Editing an antibody Fv against YaaA

The target is the S4 domain-containing protein YaaA from Paenibacillus: MKKILIHSGYIKLDQFLKLSDCVSTGGMAKALLQEGHVLVNGEMEERRGRKLYPGDQVEVKDEGVFEVEGGGVKE

The starting antibody Fv, numbered sequentially along each chain: VH: EVQLVQSGAEVKKPGSSVKVSCKASGYTSTGATMHWVRQAPGQGLEWIGEIMPDYDHTKYNQKFKDRATLTVDKSTSTAYMELSSLRSEDTAVYYCARHVEGESDEVEDVWGQGTLVTVSS VL: DIQMTQSPSSVSASVGDRVTITCKASQSISIYLAWYQQKPGKSPKLLIYKANTLLSGVPSRFSDSGSGTDFTLTISSLQPEDFATYFCQQHVSIPFTFGGGTKVEIK

Here is the predicted structure of the unmutated complex.
């Protein structure tokens, strides 16, 4: 399981998939989500704008499990 | 109607550094990515890197990883690209480009006017 | 790095001609290819985003086709404002590489 540090209070799911190098663009993230290849905290998620907070876990088919890690809050 | 205005042309000596600014005017949305691309005279386009300002996250073309630094000053809506250890082959027009993908597959892609950086002895 | 090979490097054409530009990737990029137009002294302008996204203000005479490694940009009836250099770009993996460009010139 890989931990992905964010410097904000949350990150949108499509941006998280980019940050974790699972996709290169938001459009690729949307395709991955619509195909049912992404689980958030064990549940299938189709919304690219789903907010993720520190401690949330994202499972991506054929990529593994990624955890949102808080390093500090940027506002 | 976001506009990107870049800093003016620069003439630099080999071994020095250049810092190009790219100021965004108008309303900026979250989820934007700022890309930096260069074009040598009479040549094609070369991607330097990107920054996701909301997450302070950068990705670099490995070719530039040791010499390029991308930053953003959010208080002034200004992105910066610094290139160090300049060589004559770094002579190019440097562009910033702001890319936003909306939730309905809307794409906003706006480019700055370009900044000529000339590296000569 | 994914290599983007664009052809032809230039084409001479007349107003009203159909122009086809090709772009080949060294490995599959699925549908994630963009097309840009660049006029002399100007910054590039995104025309077509491969998610079937024609940017606002881009005329319908521009279209693209392809997936995987082989892509085309077509201008169905060339207009005076279309004389420019066209670049493809893949956006699957960094670095997001461009094709070498195709200059469309007045015959």
């Amino acid at each position: 399981m890989k931990k992905i540090l964010i410097h904000s209070g949350y990150i949108k799911l499509d941006q998280f998939l980019k940050l974790s190098d699972c996709v290169s663009t938001g459009g690729m993230a949307k395709a991955l989500l619509q195909e049912g290849h992404v689980l958030v905290n064990g549940e299938m998620e189709e919304r690219r704008g789903r907010k993720l907070y520190p401690g949330d876990q994202v499972e991506v088919k054929d990529e593994g499990v990624f955890e949102v890690e808080g390093g500090g809050v940027k506002e | 109607e976001v506009q990107l205005v870049q800093s003016g042309a620069e003439v630099k000596k080999p071994g020095s550094s250049v810092k190009v600014s790219c100021k965004a005017s108008g309303y900026t949305s979250t989820g934007a990515t700022m890309h930096w691309v260069r074009q040598a005279p009479g040549q094609g386009l070369e991607w330097i890197g990107e920054i996701m300002p909301d997450y302070d996250h950068t990705k670099y073309n490995q070719k530039f990883k040791d010499r390029a630094t991308l930053t953003v000053d959010k208080s002034t809506s200004t992105a910066y690209m610094e290139l160090s250890s300049l060589r004559s082959e770094d002579t190019a027009v440097y562009y910033c480009a702001r890319h936003v993908e909306g939730e309905s597959d809307e794409v906003e892609d706006v480019w700055g006017q370009g900044t000529l950086v000339t590296v000569s002895s | 790095d994914i290599q983007m090979t664009q052809s032809p490097s230039s084409v001479s054409a007349s107003v009203g001609d159909r122009v086809t530009i090709t772009c080949k990737a060294s490995q599959s990029i699925s549908i994630y290819l963009a097309w840009y137009q660049q006029k002399p002294g100007k910054s590039p302008k995104l025309l077509i985003y491969k998610a079937n996204t024609l940017l606002s203000g881009v005329p319908s005479r521009f279209s693209d086709s392809g997936s995987g490694t082989d892509f085309t940009l077509t201008i169905s009836s060339l207009q005076p404002e279309d004389f420019a250099t066209y670049f493809c770009q893949q956006h699957v993996s960094i670095p997001f590489t461009f094709g070498g460009g195709t200059k469309v010139e007045i015959k």

All structures and outcomes here are computed rather than measured, with each effect drawn from comparing predicted interfaces.

The first mutant combines heavy H57V and heavy E101Q. H57 rests on target L19, while E101 hydrogen-bonds to the backbone of target G26 and G27 and forms a salt bridge with R48. Per the prediction, the pair appears to compromise binding, so the start remains the working design. No reliable pose emerges, but glutamine lacks the charge to pair with R48, a plausible cost.

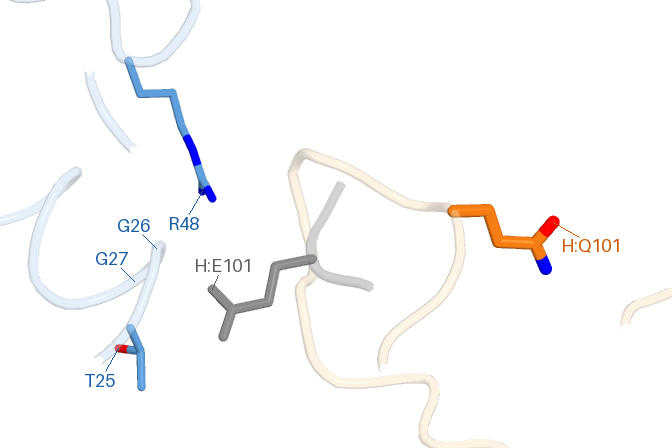
Heavy E101Q, laid onto the earlier design's pose near target G26, G27 and R48, with the old side chain gray, the new one orange and target residues blue. Each close-up shows one of several predicted models, with close polar atoms joined by dashes; a bond that most other predictions lack is treated as absent in the text.

Heavy Y55W and light Y32F replace two tyrosines, the first lying against target I11 and Q15, the second against M28. Once they are introduced, the predicted interaction strengthens, and this becomes the working design. W55 covers target I6, I11 and L19 and hydrogen-bonds to Q15, while F32 meets G27 and M28. Broader nonpolar contact at either site may explain the gain.

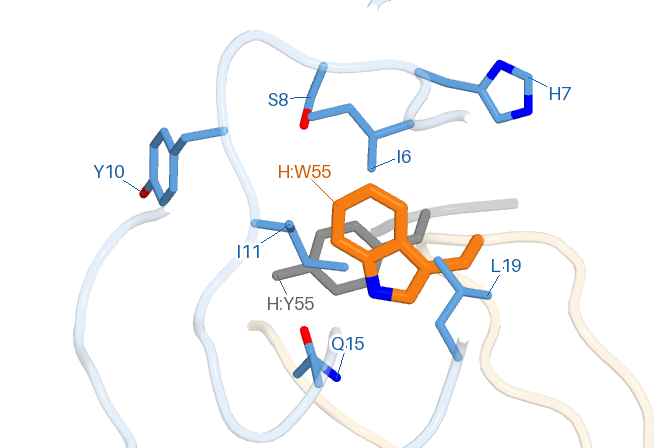
Heavy Y55W beside target I6, I11, Q15 and L19.

Heavy G31A alters a glycine that grazes target Q15, and light F96Y a ring that sits on target S24. Probably, the edits leave the modelled antibody binding less tightly, and they are dropped. Its placement is uncertain, though the added methyl or hydroxyl may lack room.

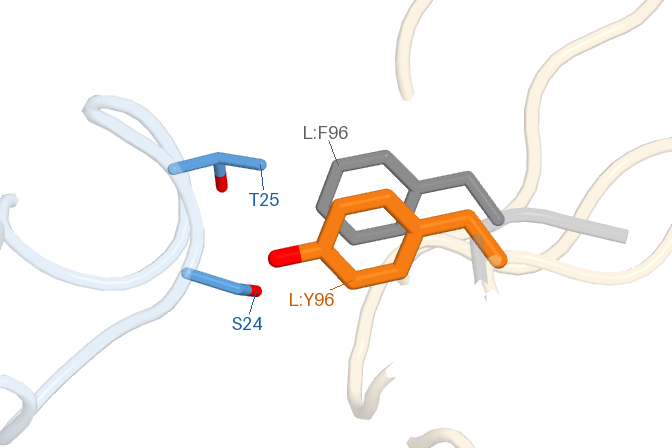
Light F96Y beside target S24 and T25.

Heavy T33S and heavy E50D both concern target K18, which hydrogen-bonds to T33 and lightly touches E50. In the model, the pair appears to impair binding and is set aside. No dependable structure shows why, but trimming both side chains could leave the lysine less well held.

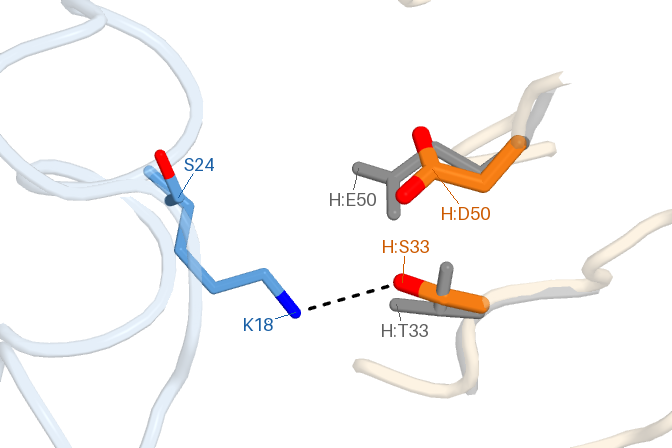
Heavy T33S and E50D beside target K18 and S24.

Heavy H57Y changes the ring on target L19, and heavy D105G removes an acid paired with target K30. With both introduced, the predicted interaction persists about unaltered, and the working design stays. Y57 reaches target K18 as well as L19, but G105 makes no lasting contact and heavy M52 leaves target Q15. Gains and losses may cancel.

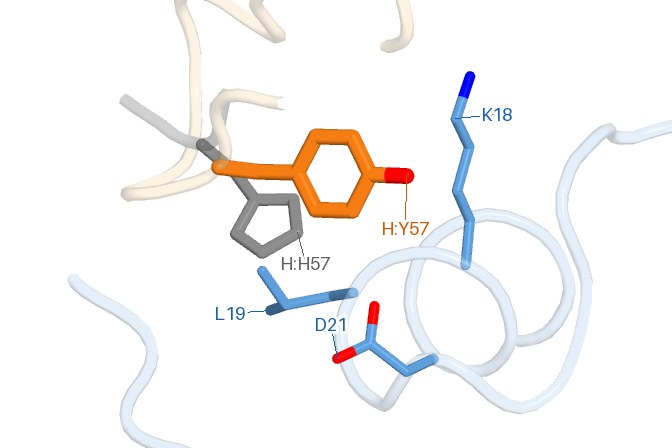
Heavy H57Y beside target K18, L19 and D21.

Heavy E50Q neutralizes the acid near target K18, while light F32I replaces the ring on target G27 and M28. The mutant is expected to bind far less tightly and is discarded. It has no trustworthy pose, so lost charge and lost flat packing are only candidate causes.

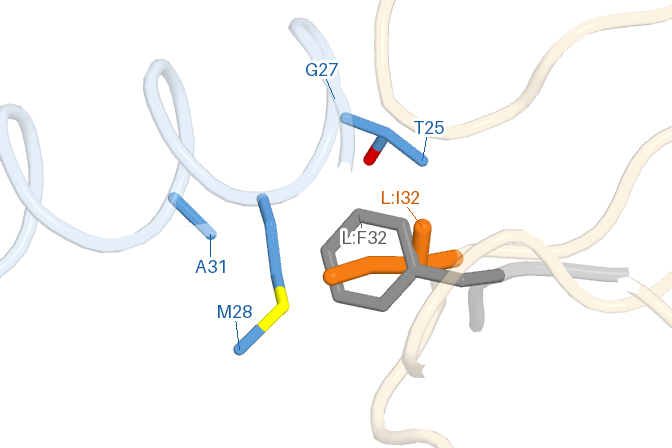
Light F32I beside target G27, M28 and A31.

Heavy E50G removes that same side chain near target K18, and light V92S alters a residue whose backbone hydrogen-bonds to target S24. As computed, the edits appear to compromise binding severely, and neither is kept. The geometry is unresolved, but every E50 edit so far disturbs the reach or charge offered to K18, suggesting that both matter.

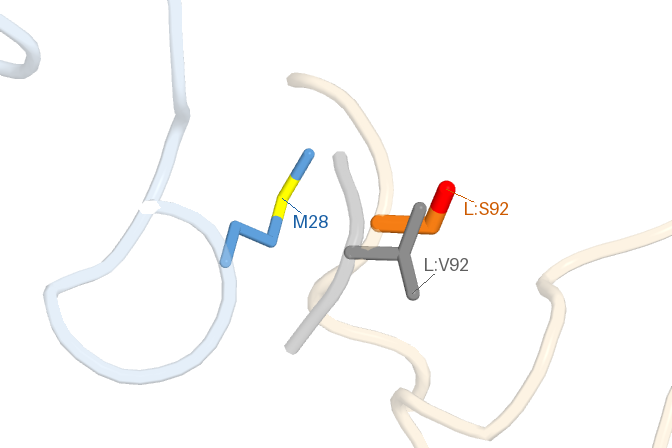
Light V92S beside target M28.

Heavy T33N and light V92F change the hydrogen-bond partners of target K18 and S24, respectively. Once they are made, the modelled interaction weakens sharply, and the working design stands. No clear pose results. Asparagine may not reproduce threonine's bond, or phenylalanine's bulk may push the light loop away.

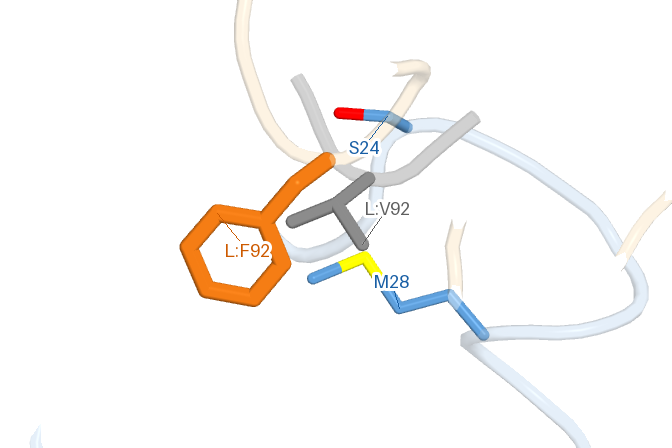
Light V92F beside target S24 and M28.

Heavy G102Y and heavy E103D lie in CDR-H3, where G102 brushes target R48 and E103 skims K12, K30, R48 and G49. The prediction has the antibody binding more tightly, and both edits join the working design. Y102 still only brushes R48, but D103 forms a salt bridge with target K12, despite nearing the like-charged target D14. Heavy D105 gains packing against K30 and a bridge to R48, while heavy M52 loses target Q15. Better-aligned charges seem the likely reason.

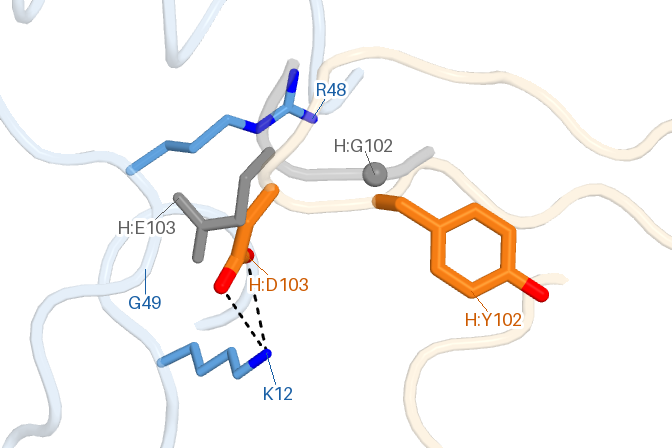
Heavy E103D and G102Y beside target K12, R48 and G49.

Heavy H57M replaces the ring on target L19, and heavy D103H the acid that pairs with target K12 close to D14. Per the calculation, the pair appears to harm binding greatly and is rejected. The complex cannot be placed with confidence, though losing the negative charge opposite K12 could contribute.

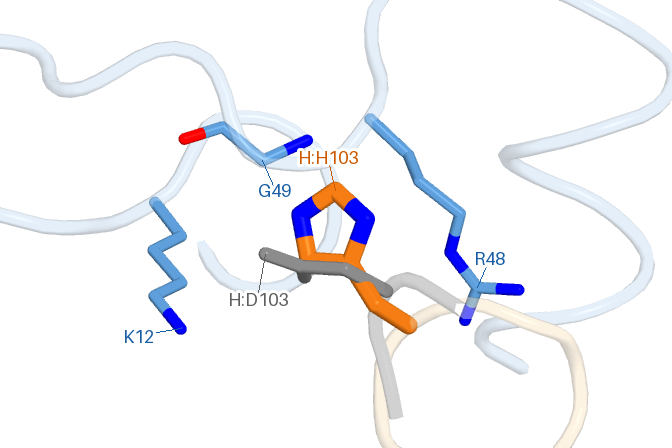
Heavy D103H beside target K12, R48 and G49.

Heavy H57N again changes the neighbor of target L19, and heavy Y102E a residue at the fringe of target R48. With these in place, the predicted interaction weakens, so neither is retained. N57 still meets L19, and E102 only grazes target Q15 and R48. These similar contacts do not explain the decline.

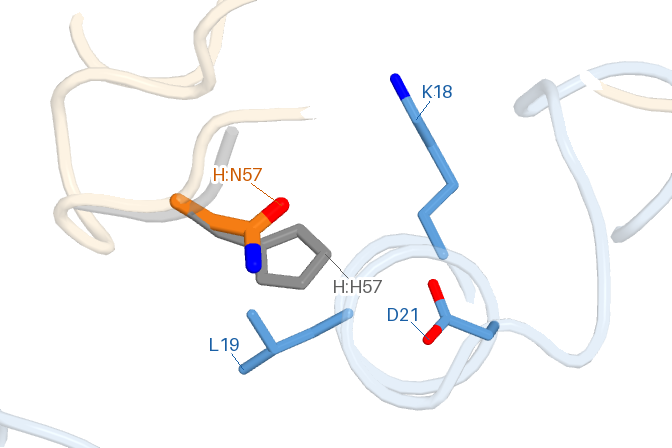
Heavy H57N beside target K18, L19 and D21.

Heavy H57P, against target L19, comes with light V92F, at the backbone bond to target S24. Probably, the modelled mutant binds much less tightly, and it is dropped. Without a settled pose, one can only suspect that proline distorts CDR-H2 or that phenylalanine, now in two large setbacks, is too bulky.

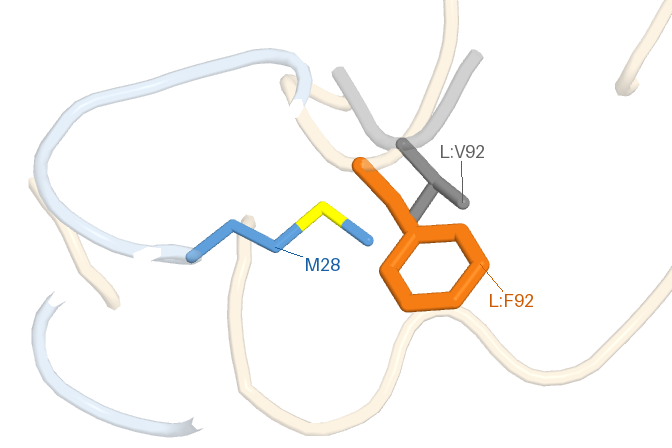
Light V92F beside target M28.

Heavy D109Q changes a residue with no stable target contact, and light H91R one that leans on target T25. Per the prediction, the pair appears to boost binding greatly and enters the working design. Q109 stays off the target, and R91 only skims T25 and M28. Elsewhere, the heavy G31 backbone hydrogen-bonds to target Q15, heavy M52 returns to Q15, and light Y49 bonds to the target G27 backbone. The benefit therefore seems indirect, perhaps a resettling of the loops.

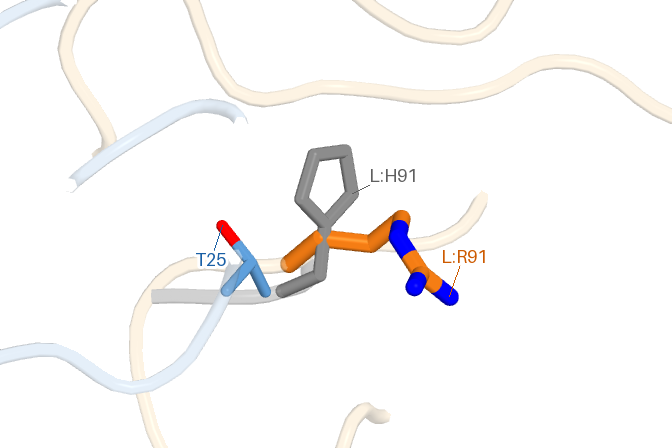
Light H91R beside target T25.

Heavy T58P alters a residue without lasting target contact, and light F32M the ring now spanning target G27, M28 and A31. Once both are introduced, the computed interaction weakens markedly, and the working design holds. P58 stays off the target and M32 misses A31. Light Y49 loses its packing on G27 and light V92 its bond to target S24, although heavy K59 gains one to the target K18 backbone. As with isoleucine, the missing ring may matter, but so may the proline.

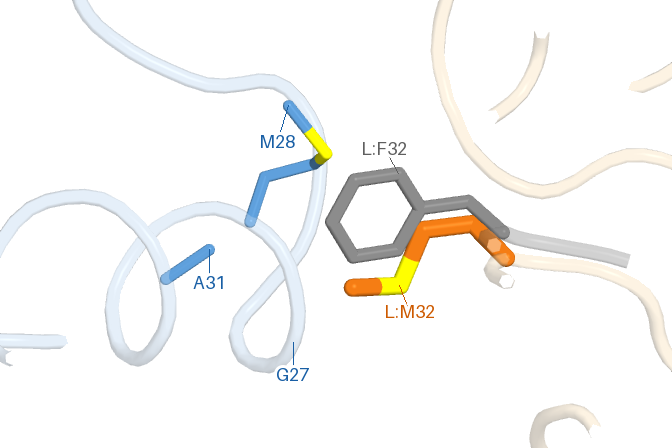
Light F32M beside target G27, M28 and A31.

Heavy K59R changes the salt-bridge partner of target D21, and light R91Y a residue faintly touching target T25 and M28. The mutant is expected to bind far less tightly and is discarded. R59 trades D21 for packing and a backbone bond at target S24, close to the positive K18. Y91 sits on T25, while heavy W55 loses its bond to target Q15 and light Y49 leaves target G27. Repulsion may contribute, and a ring at light 91, like the earlier histidine, may disfavor the Y49 bond.

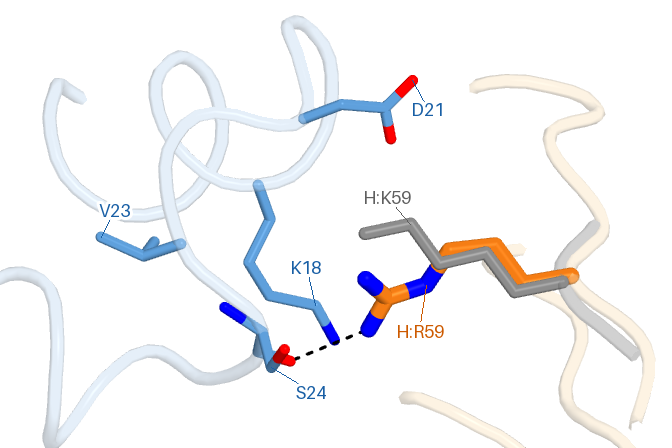
Heavy K59R beside target K18, D21 and S24.

Heavy W55F shrinks the ring that covers target I6, I11 and L19 and bonds to Q15, while heavy K59S removes the charge facing target D21. In the model, the edits appear to compromise binding severely and are not kept. F55 touches I11, Q15 and L19 but loses I6 and the hydrogen bond, and S59 holds nothing steadily. The links from heavy G31 to Q15 and light Y49 to target G27 also vanish. Both smaller side chains probably give up useful contacts.

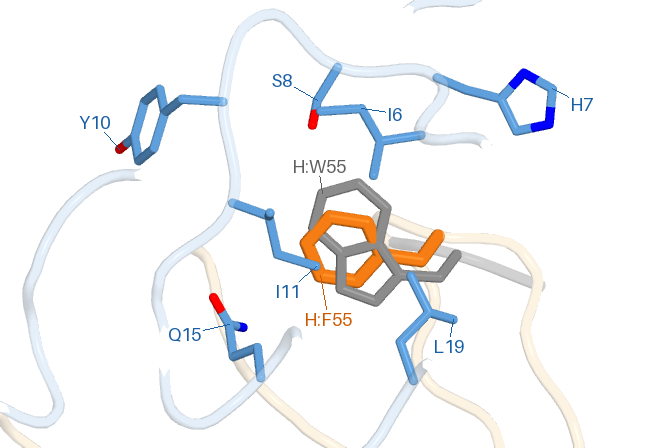
Heavy W55F beside target I6, I11, Q15 and L19.

Heavy G31N alters the glycine whose backbone bonds to target Q15, and heavy S104D a residue with no persistent target contact. Once they are made, the predicted interaction weakens greatly, leaving the working design unchanged. N31 merely rests on Q15, D104 finds no partner, heavy W55 loses its Q15 bond, and light Y49 parts from target G27. Together with the alanine mutant, this hints that a side chain at heavy 31 fits poorly.

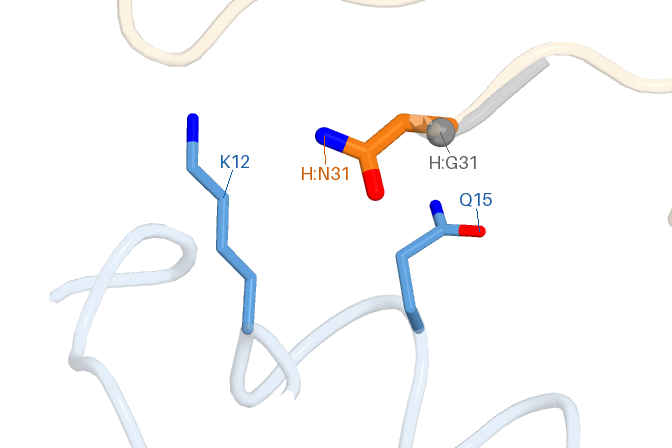
Heavy G31N beside target K12 and Q15.

The best design overall carries heavy Y55W, G102Y, E103D and D109Q with light Y32F and H91R. It is predicted to bind far better than the start, with moderate confidence in the interface.

Its sequence is: VH: EVQLVQSGAEVKKPGSSVKVSCKASGYTSTGATMHWVRQAPGQGLEWIGEIMPDWDHTKYNQKFKDRATLTVDKSTSTAYMELSSLRSEDTAVYYCARHVEYDSDEVEQVWGQGTLVTVSS VL: DIQMTQSPSSVSASVGDRVTITCKASQSISIFLAWYQQKPGKSPKLLIYKANTLLSGVPSRFSDSGSGTDFTLTISSLQPEDFATYFCQQRVSIPFTFGGGTKVEIK

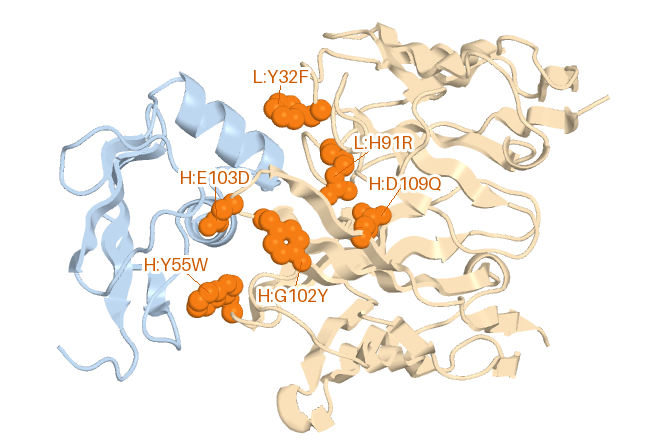
The whole final complex, with the target pale blue, the binder pale orange and side chains that differ from the start as orange spheres.

Because all edits come in pairs, preferences at single positions remain inferences. The predictions favor aromatic cover on two target patches: tryptophan at heavy 55 over I6, I11 and L19, with heavy H57 alongside, and phenylalanine at light 32 over G27, M28 and A31. They also favor matched charges, with heavy E50 facing target K18, heavy E101 and D105 serving R48 and K30, heavy D103 facing K12, and heavy K59 facing D21.

Hydrogen bonds complete the fit, from heavy G31 and W55 to target Q15, heavy T33 to K18, heavy E101 and light Y49 to G27, and light V92 to S24. Heavy M52 and light F96 add packing, and light R91 with heavy Q109 seems to support the arrangement indirectly. The predictions argue against added bulk at heavy 31 or light 92 and 96, proline at heavy 57 or 58, and shrinking the favored rings. They also discourage disturbing the salt bridges, of which only that of heavy D105 is given up, alongside heavy H57Y, without evident cost.